# Nanobody substitutions against an FAD-binding FR-type domain-containing protein

Target, possibly a single domain of the full protein: MSSVSHVSEPMTASPFHQATLARREMLTPGMVRLTFSGEGLANFRSTGIPDEYIRLFFPDPESGQLVLPTIDADGRWTFPEERHRVRYSTYTVRSFDAVNRELDIDLVVHEGGQASDWAMAAPIGEHIVINNPRGLYVPPADLRWQLLIADATGLPAVARILEQTPAGIFSDIFVELADEAHVQALPDHPGARVTWLTGSGNGITESKIGSLLANAPRAQDGGYLWVAGEKSAVRELREQAKSLPCFVDGRQKLVAYWSHSPTV

Starting nanobody (VHH): QVQLVEYGGGSVQAGGYLRLSCVASGSNFIIKSMGWYRQAPGKERELVASITSSGRTKYADSVKGRFTISRDNAKNTVYLQMNSLKPEDTAVYYCAASLVSNFNQIYWGQGTQVTVSS

The predicted pose of the binder on its target:
Amino acid sequence: MSSVSHVSEPMTASPFHQATLARREMLTPGMVRLTFSGEGLANFRSTGIPDEYIRLFFPDPESGQLVLPTIDADGRWTFPEERHRVRYSTYTVRSFDAVNRELDIDLVVHEGGQASDWAMAAPIGEHIVINNPRGLYVPPADLRWQLLIADATGLPAVARILEQTPAGIFSDIFVELADEAHVQALPDHPGARVTWLTGSGNGITESKIGSLLANAPRAQDGGYLWVAGEKSAVRELREQAKSLPCFVDGRQKLVAYWSHSPTV
Amino acid sequence: QVQLVEYGGGSVQAGGYLRLSCVASGSNFIIKSMGWYRQAPGKERELVASITSSGRTKYADSVKGRFTISRDNAKNTVYLQMNSLKPEDTAVYYCAASLVSNFNQIYWGQGTQVTVSS
Repeated sequence: MSSVSHVSEPMTASPFHQATLARREMLTPGMVRLTFSGEGLANFRSTGIPDEYIRLFFPDPESGQLVLPTIDADGRWTFPEERHRVRYSTYTVRSFDAVNRELDIDLVVHEGGQASDWAMAAPIGEHIVINNPRGLYVPPADLRWQLLIADATGLPAVARILEQTPAGIFSDIFVELADEAHVQALPDHPGARVTWLTGSGNGITESKIGSLLANAPRAQDGGYLWVAGEKSAVRELREQAKSLPCFVDGRQKLVAYWSHSPTV
Repeated sequence: QVQLVEYGGGSVQAGGYLRLSCVASGSNFIIKSMGWYRQAPGKERELVASITSSGRTKYADSVKGRFTISRDNAKNTVYLQMNSLKPEDTAVYYCAASLVSNFNQIYWGQGTQVTVSS
């Protein structure tokens, strides 16, 4: 049965895809789901990795022109001389449906961001350019439990991780949100325990996730730590994880998804 | 891990109707969407209709107004009601499914022949 698309000869395949905005849905006041479709997604392929991400490329604000990097066969980016003209934002692939050829991205809503403003205002049928996905969640083969720590930017990946997690794996999940109104339903999973930390990490009240590992004993075997959030909080968690034998080599992935401006 | 079995194909005169069904069975799967593709001799396989678990549908332009897709989520079954059939609808019709946990893979049925005589 030849049901899966051939990828053996993408000799003319672009590292870029033109996606068409098909739907917009507010999931909470703090998060919007965009659904993309169209012929430009014919060659889009998910990695299958639940925290996989893509880049959305936006027109240069000064010229109104879309300026793209060159991406070579090895995935390396080359920027034009004025690299600030390449405008992009990184988002988790919340889902992809090969039967319908539809791609969902969940975006945090906030004022003043080009991507957030576009997500809230773009008309249905508008085009945008995306690149190929990459993912970083790779738990060990002996996984028995996982600790997932995220803010709103990591919440879409947490949801996909749960969807793909076998029923016998325990997931201890902490998600920090700016407002309790932003709490959303996650996929049901018999081994999931979800703790919502609301009202912090919002630029006014300091994030509380940076200290989550300090006082929490964990089983020695079978664990995996996954963290996505603000750079400073991720750095604090990385330092704490160094002293925890359960999260040694191959048992952790900590990634900064965004950062506050540190001084300016 | 999931099998798709089609029912309801056959031969019919132009202007007639057929109803296809497809049952998904197996273990430890959650269906995101199901649909029907068709392939006429010498042509590429094309999407005919699809339906998500929430009931949202999509149709090829060539079948809008004539074909209706529906599903029974409890039975993991999708139906295609094909009315006002034309000779151009002659093809092998394949059931397709995508799963929540496996985004790139389309699971295919064996296909069922639909033949529309003029």

The site on this FAD-binding FR-type domain-containing protein centred on a strand and loop running from Ser95 to Glu102, where hydrophobic Val99 lay among polar Asp97, Asn100 and Glu102. Around it were the target's Arg23, its Ser46–Gly48 loop, and a helix bearing Arg160, Glu163 and Gln164. Numbering is sequential along each chain and follows no antibody scheme.

All structures and outcomes here were predicted by a model, and none was verified by experiment. Each mutant was built on the best design so far, called the baseline, and compared with it.

## The CDRs around the central loop

The first substitution was Ser98→Asn in CDR3, where serine rested against target Val99. The mutant ranked worse and was dropped. Asparagine kept that contact, and hydrogen bonds appeared from binder Lys32 to target Ser95 and between the backbones of binder Phe103 and target Ala98. These contacts did not explain the decline.

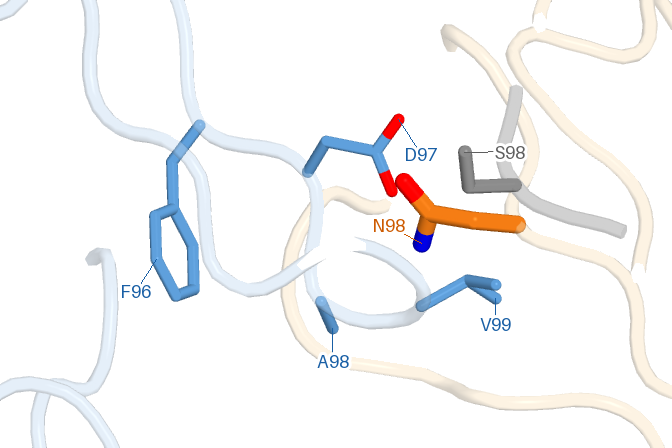
Ser98→Asn beside target Phe96 to Val99, with the old side chain in gray, the new one in orange and target residues in blue. These views use one predicted model apiece and draw its polar contacts as dashes; the discussion ignores those that don't recur across predictions.

The next mutant combined Ser33→Gly and Gly35→Met in CDR1, Arg56→Lys in CDR2 and Ser101→Thr in CDR3. Ser33 had hydrogen-bonded to target Asp97, and Arg56 had formed a salt bridge with target Glu102 while lying against Arg23. Gly35 had grazed target Val99, and Ser101 target Glu163 and Gln164. The combination was far inferior by the score. No reliable pose emerged, so neither the removed hydroxyl nor the added bulk could be singled out.

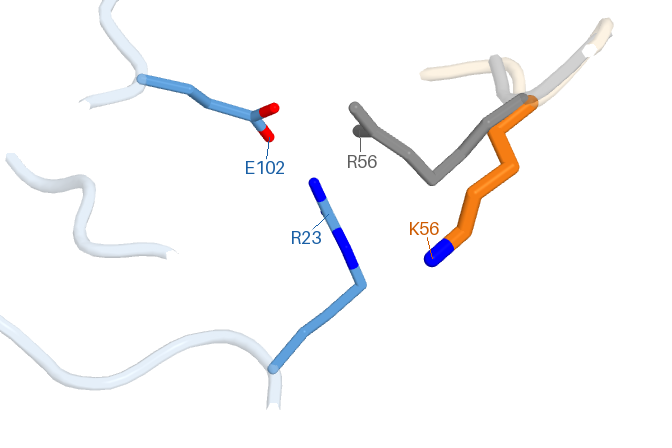
Arg56→Lys near target Arg23 and Glu102, with the mutant laid onto the baseline pose.

Ser50→Ala and Arg56→Asp in CDR2 came with Asn104→Leu and Ile106→Val in CDR3. On the target, Ser50 had hydrogen-bonded to Asn100, Arg56 had paired with Glu102, Asn104 had bonded to the Ser46 backbone, and Ile106 had covered Ala98 and Val99. The set was predicted to be strongly deleterious, and the binder could not be placed with confidence. Aspartate near target Glu102 may have been repelled, but its effect was not isolated.

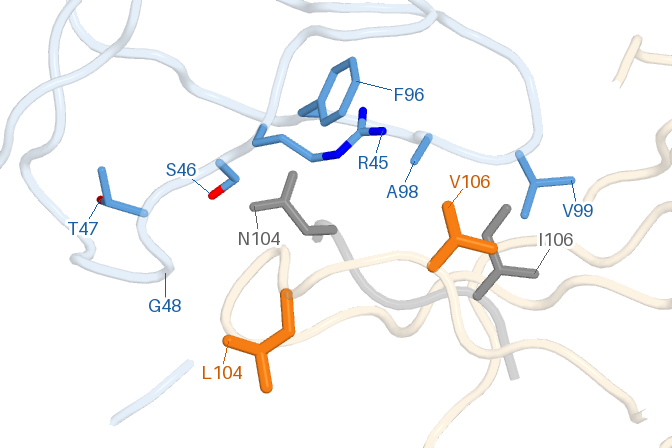
Asn104→Leu and Ile106→Val with target Arg45 to Gly48, Ala98 and Val99.

Another mutant carried Gly35→Asn, Arg56→Gln, Ala97→Leu and Asn104→Glu. Gly35 and CDR3's Ala97 had only brushed target Val99, while Arg56 and Asn104 had engaged target Glu102 and Ser46, respectively. It ranked far worse, leaving the starting design as the baseline. Without a trustworthy pose, crowding around target Val99 remained only a possibility.

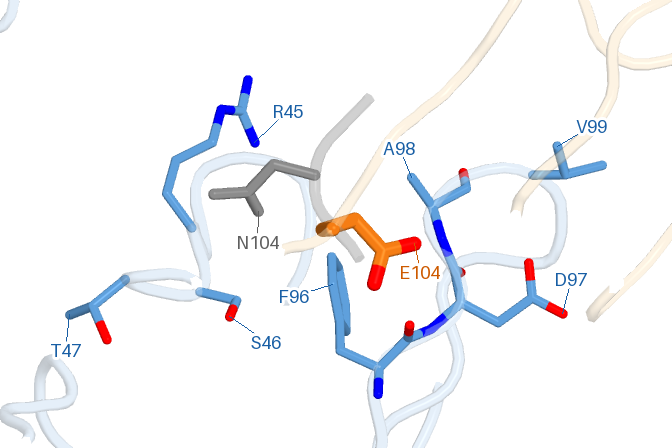
Asn104→Glu, superimposed on the baseline pose, near target Arg45 to Thr47 and Phe96 to Val99.

## CDR3 near the helix and CDR2 near target Asn100

Phe103→Leu replaced a CDR3 ring that lay against target Ser46, Ser95, Phe96 and Arg160. The substitution was predicted to be neutral and was not kept. Leucine made only glancing contact with target Ser46, Phe96, Ala98 and Arg160, suggesting that the ring's packing had contributed little overall.

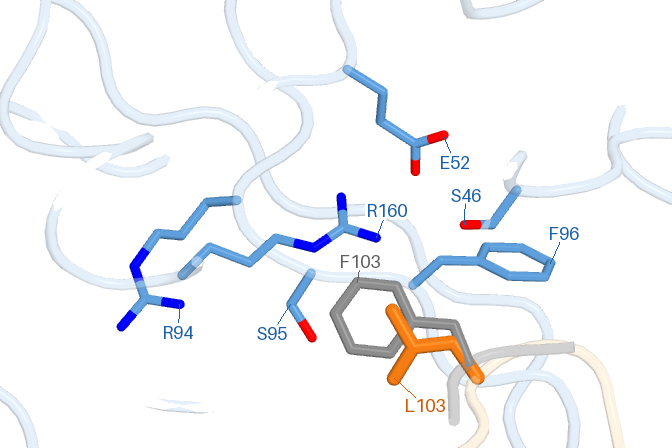
Phe103→Leu among target Ser46, Ser95, Phe96 and Arg160.

Ser50→Gly removed the CDR2 side chain that hydrogen-bonded to target Asn100. The modelled interaction got stronger, and this mutant became the baseline. Glycine scarcely reached that asparagine, but binder Lys58 now packed against it and binder Ala96 met target Val99. Binder Lys32 and Ser98 lost their packing on target Asp97 and Val99, respectively. The extra room probably let the target loop settle differently, outweighing the lost bond.

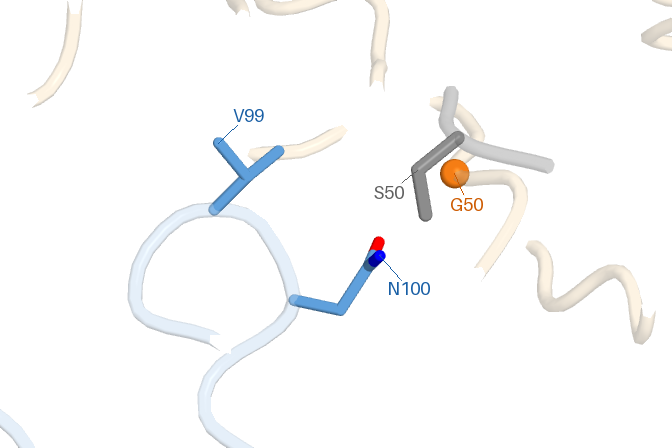
Ser50→Gly facing target Val99 and Asn100.

Phe103→Gln exchanged the ring, by then against target Ser46, Gly48 and Arg160, for a flexible amide. This mutant ranked far better and was carried forward. The pose shifted, and glutamine hydrogen-bonded to the target's Phe96 backbone, Glu163 and Gln164. Binder Lys32 and Ser98 recovered their packing and binder Val100 met target Glu163, although binder Asn104 lost target Arg45 and its bond to the Ser46 backbone. An amide both donates and accepts hydrogen bonds, which likely suited this polar spot better than phenylalanine or leucine.

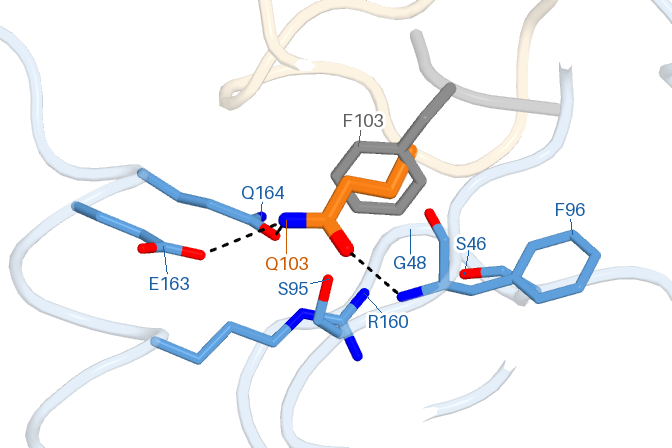
Phe103→Gln with target Phe96, Arg160, Glu163 and Gln164.

## The central loop and its flanks

Ser98→Ile put a branched hydrocarbon where serine touched target Val99. The result was inferior by the score. Isoleucine kept that contact and others formed elsewhere, but binder Tyr37 lost its hydrogen bond to the Val99 backbone, binder Ala96 lost its packing there, and binder Gln103 lost its bond to target Gln164. The bulk may have displaced its neighbours.

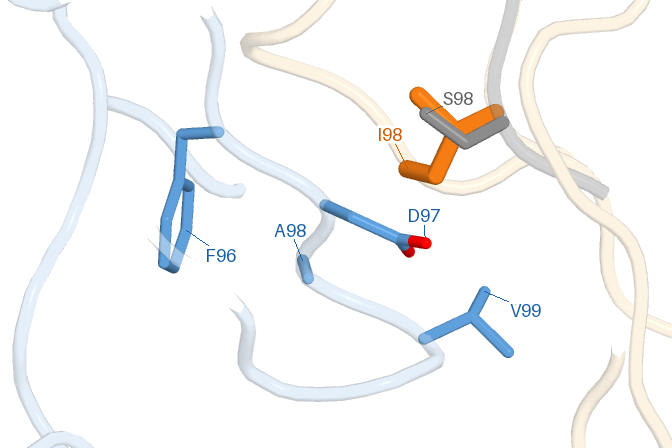
Ser98→Ile alongside target Phe96 to Val99.

Asn104→Gln lengthened an amide lying along target Ser46, Thr47 and Gly48. The ranking hardly moved, and the baseline stood. Glutamine still touched Ser46 and Gly48, so this target loop apparently tolerated an extra methylene.

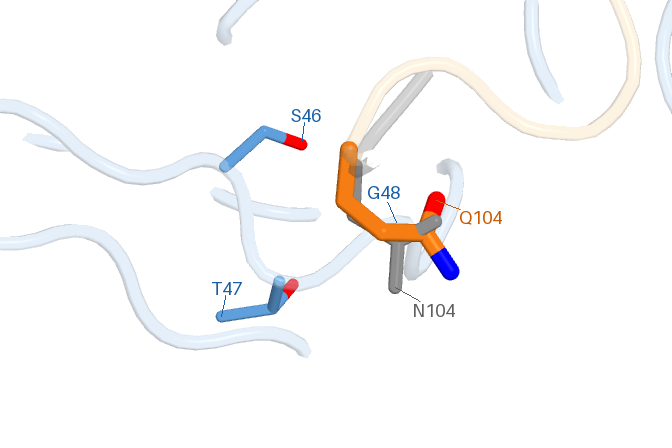
Asn104→Gln against target Ser46, Thr47 and Gly48.

Ile51→Leu altered a CDR2 residue in marginal contact with target Asn100. It was predicted to be neutral and was set aside. Leucine stayed equally peripheral, which probably limited its effect. Binder Thr52 gained contact with target Asn100, while binder Ser98 and Ile106 lost their packing on target Val99.

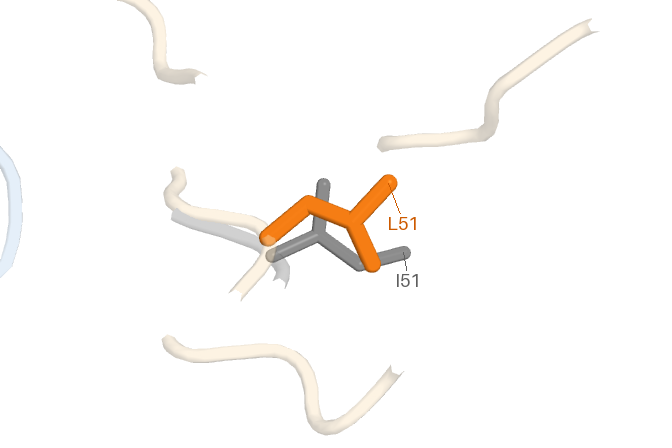
Ile51→Leu, with no target residue near enough to be drawn.

In CDR1, Ser33→Asn enlarged a hydrogen-bond partner of target Asp97. The modelled interaction got much weaker. Asparagine still bonded to the aspartate, but the pose moved. Binder Lys32 came off target Asp97 and binder Ala96 and Ser98 came off target Val99, though binder Leu47 reached target Asn100. Making the same bond with a longer side chain seemed to unseat the surrounding packing.

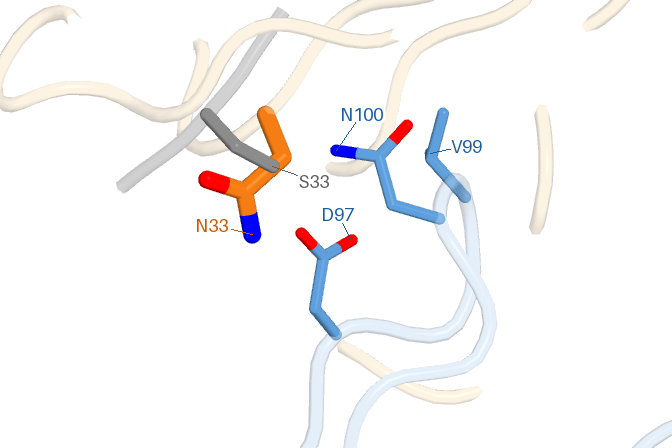
Ser33→Asn with target Asp97, Val99 and Asn100.

## The rim of the site

Ser101→Leu changed a CDR3 residue that just skimmed target Gln164. The mutant ranked worse. Leucine packed against that glutamine, while binder Asn104 traded target Thr47 for Arg45 and a bond to the Ser46 backbone. A hydrophobic group may have been a poor match for this polar helix surface.

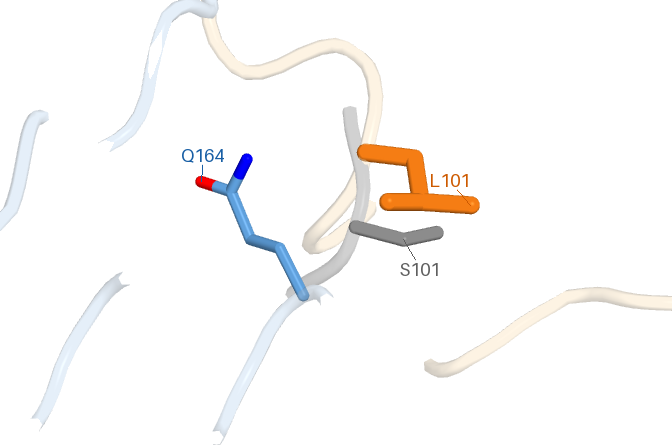
Ser101→Leu next to target Gln164.

Arg56→Ser shortened the CDR2 residue that paired with target Glu102 and lay against target Arg23. The mutant ranked about level with the baseline and was not adopted. Serine made no lasting target contact. Losing the salt bridge was plausibly offset by relieving repulsion between the arginines.

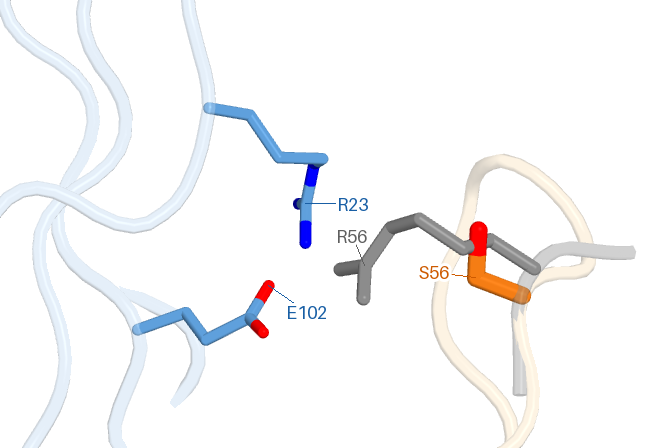
Arg56→Ser opposite target Arg23 and Glu102.

Asn104→Trp placed a large ring where the amide met target Ser46 to Gly48. It was predicted to be strongly deleterious. Tryptophan touched the same residues, but neighbouring binder Gln103 lost its hydrogen bond to target Gln164. The ring may have disturbed CDR3, though the contacts only partly explained so large a drop.

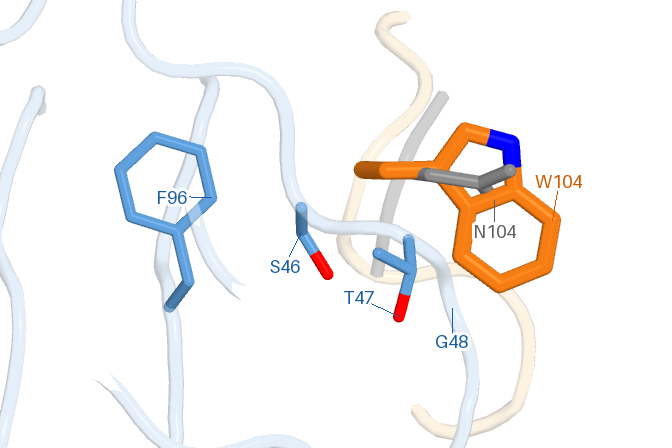
Asn104→Trp with target Ser46 to Gly48 and Phe96.

## CDR2 and CDR3 across the site

Arg56→His, Ser98→Asn, Asn104→Gln and Gln105→Asp were made together. On the target, Arg56 had contacted Arg23 and Glu102, Ser98 had touched Val99, Asn104 the Ser46 loop, and Gln105 His6. The mutant was superior by the score and became the baseline.

His56 stayed against target Arg23 without the like-charge pairing or the salt bridge. Asn98 reached target Asp97 as well as Val99, Gln104 touched target Ser46 and Gly48, and Asp105 met target Val4. Backbone hydrogen bonding joined binder Ile106 to target Ser5, and binder Lys32 swapped its packing on target Asp97 for a bond to the Phe96 backbone. No single substitution could be credited. Ser98→Asn alone had ranked worse in the starting design, so its effect either depended on context or was outweighed.

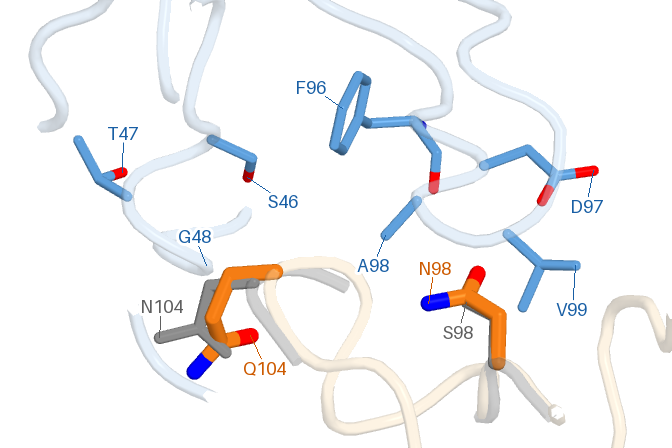
Asn104→Gln and Ser98→Asn with target Ser46 to Gly48 and Phe96 to Val99.

The reversions Gly50→Ser and Asn98→Ser were combined with Val100→Ile and Gln103→Pro. On the target, Gly50 had grazed Asn100, Asn98 had touched Asp97 and Val99, Val100 had rested on Glu163, and Gln103 had bridged Phe96 and the helix. The mutant ranked far worse. Ser50 regained its bond to target Asn100, Ser98 kept target Val99 and Ile100 kept target Glu163, but Pro103 merely packed against target Gly48 and Phe96. Loss of the glutamine's hydrogen bonds was a likely contributor, though it was not isolated here.

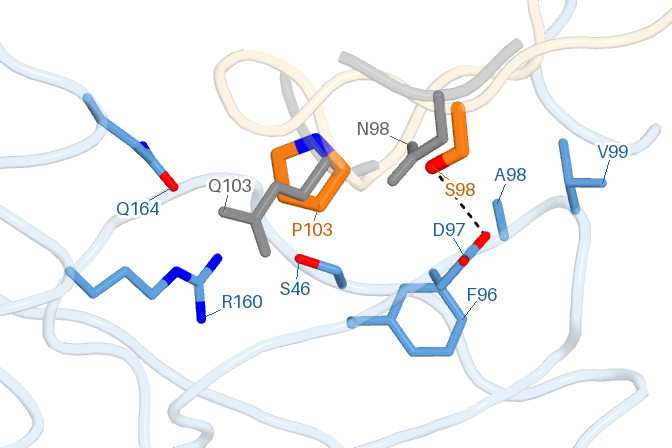
Gln103→Pro and Asn98→Ser with target Phe96 to Val99, Arg160 and Gln164.

## The whole interface

Best design overall: QVQLVEYGGGSVQAGGYLRLSCVASGSNFIIKSMGWYRQAPGKERELVAGITSSGHTKYADSVKGRFTISRDNAKNTVYLQMNSLKPEDTAVYYCAANLVSNQQDIYWGQGTQVTVSS

This design carried Ser50→Gly, Arg56→His, Ser98→Asn, Phe103→Gln, Asn104→Gln and Gln105→Asp, and ranked far better than the start. Its confidently predicted interface also included the target's N-terminal Met1 to Ser5, contacted by binder Leu4, Asp105 to Trp108, and Gln110.

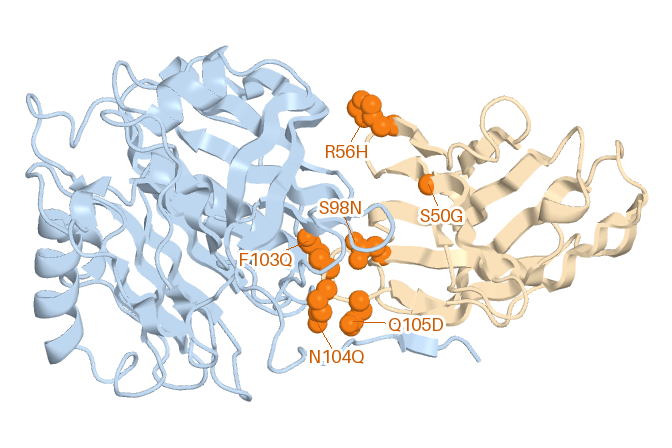
The final complex, with the target in pale blue, the binder in pale orange and side chains that differ from the start as orange spheres.

Against this target, the predictions most clearly favored glutamine at binder position 103, linking the target's Phe96 backbone to Glu163 and Gln164. They also favored small residues facing the central strand and loop: glycine at 50 and serine at 33. The best model retained binder Tyr37 bonded to the target Val99 backbone, binder Ala96 and Ile106 packed on that valine, and binder Lys58 paired with target Glu102, though none of these was tested alone.

Binder position 104 accepted either amide, position 56 did not need a positive charge, and Asn98 and Asp105 were supported only in combination. The predictions disfavored asparagine at 33 and bulky hydrophobic side chains at 98, 101 and 104, even when the new residue kept or added target contacts of its own.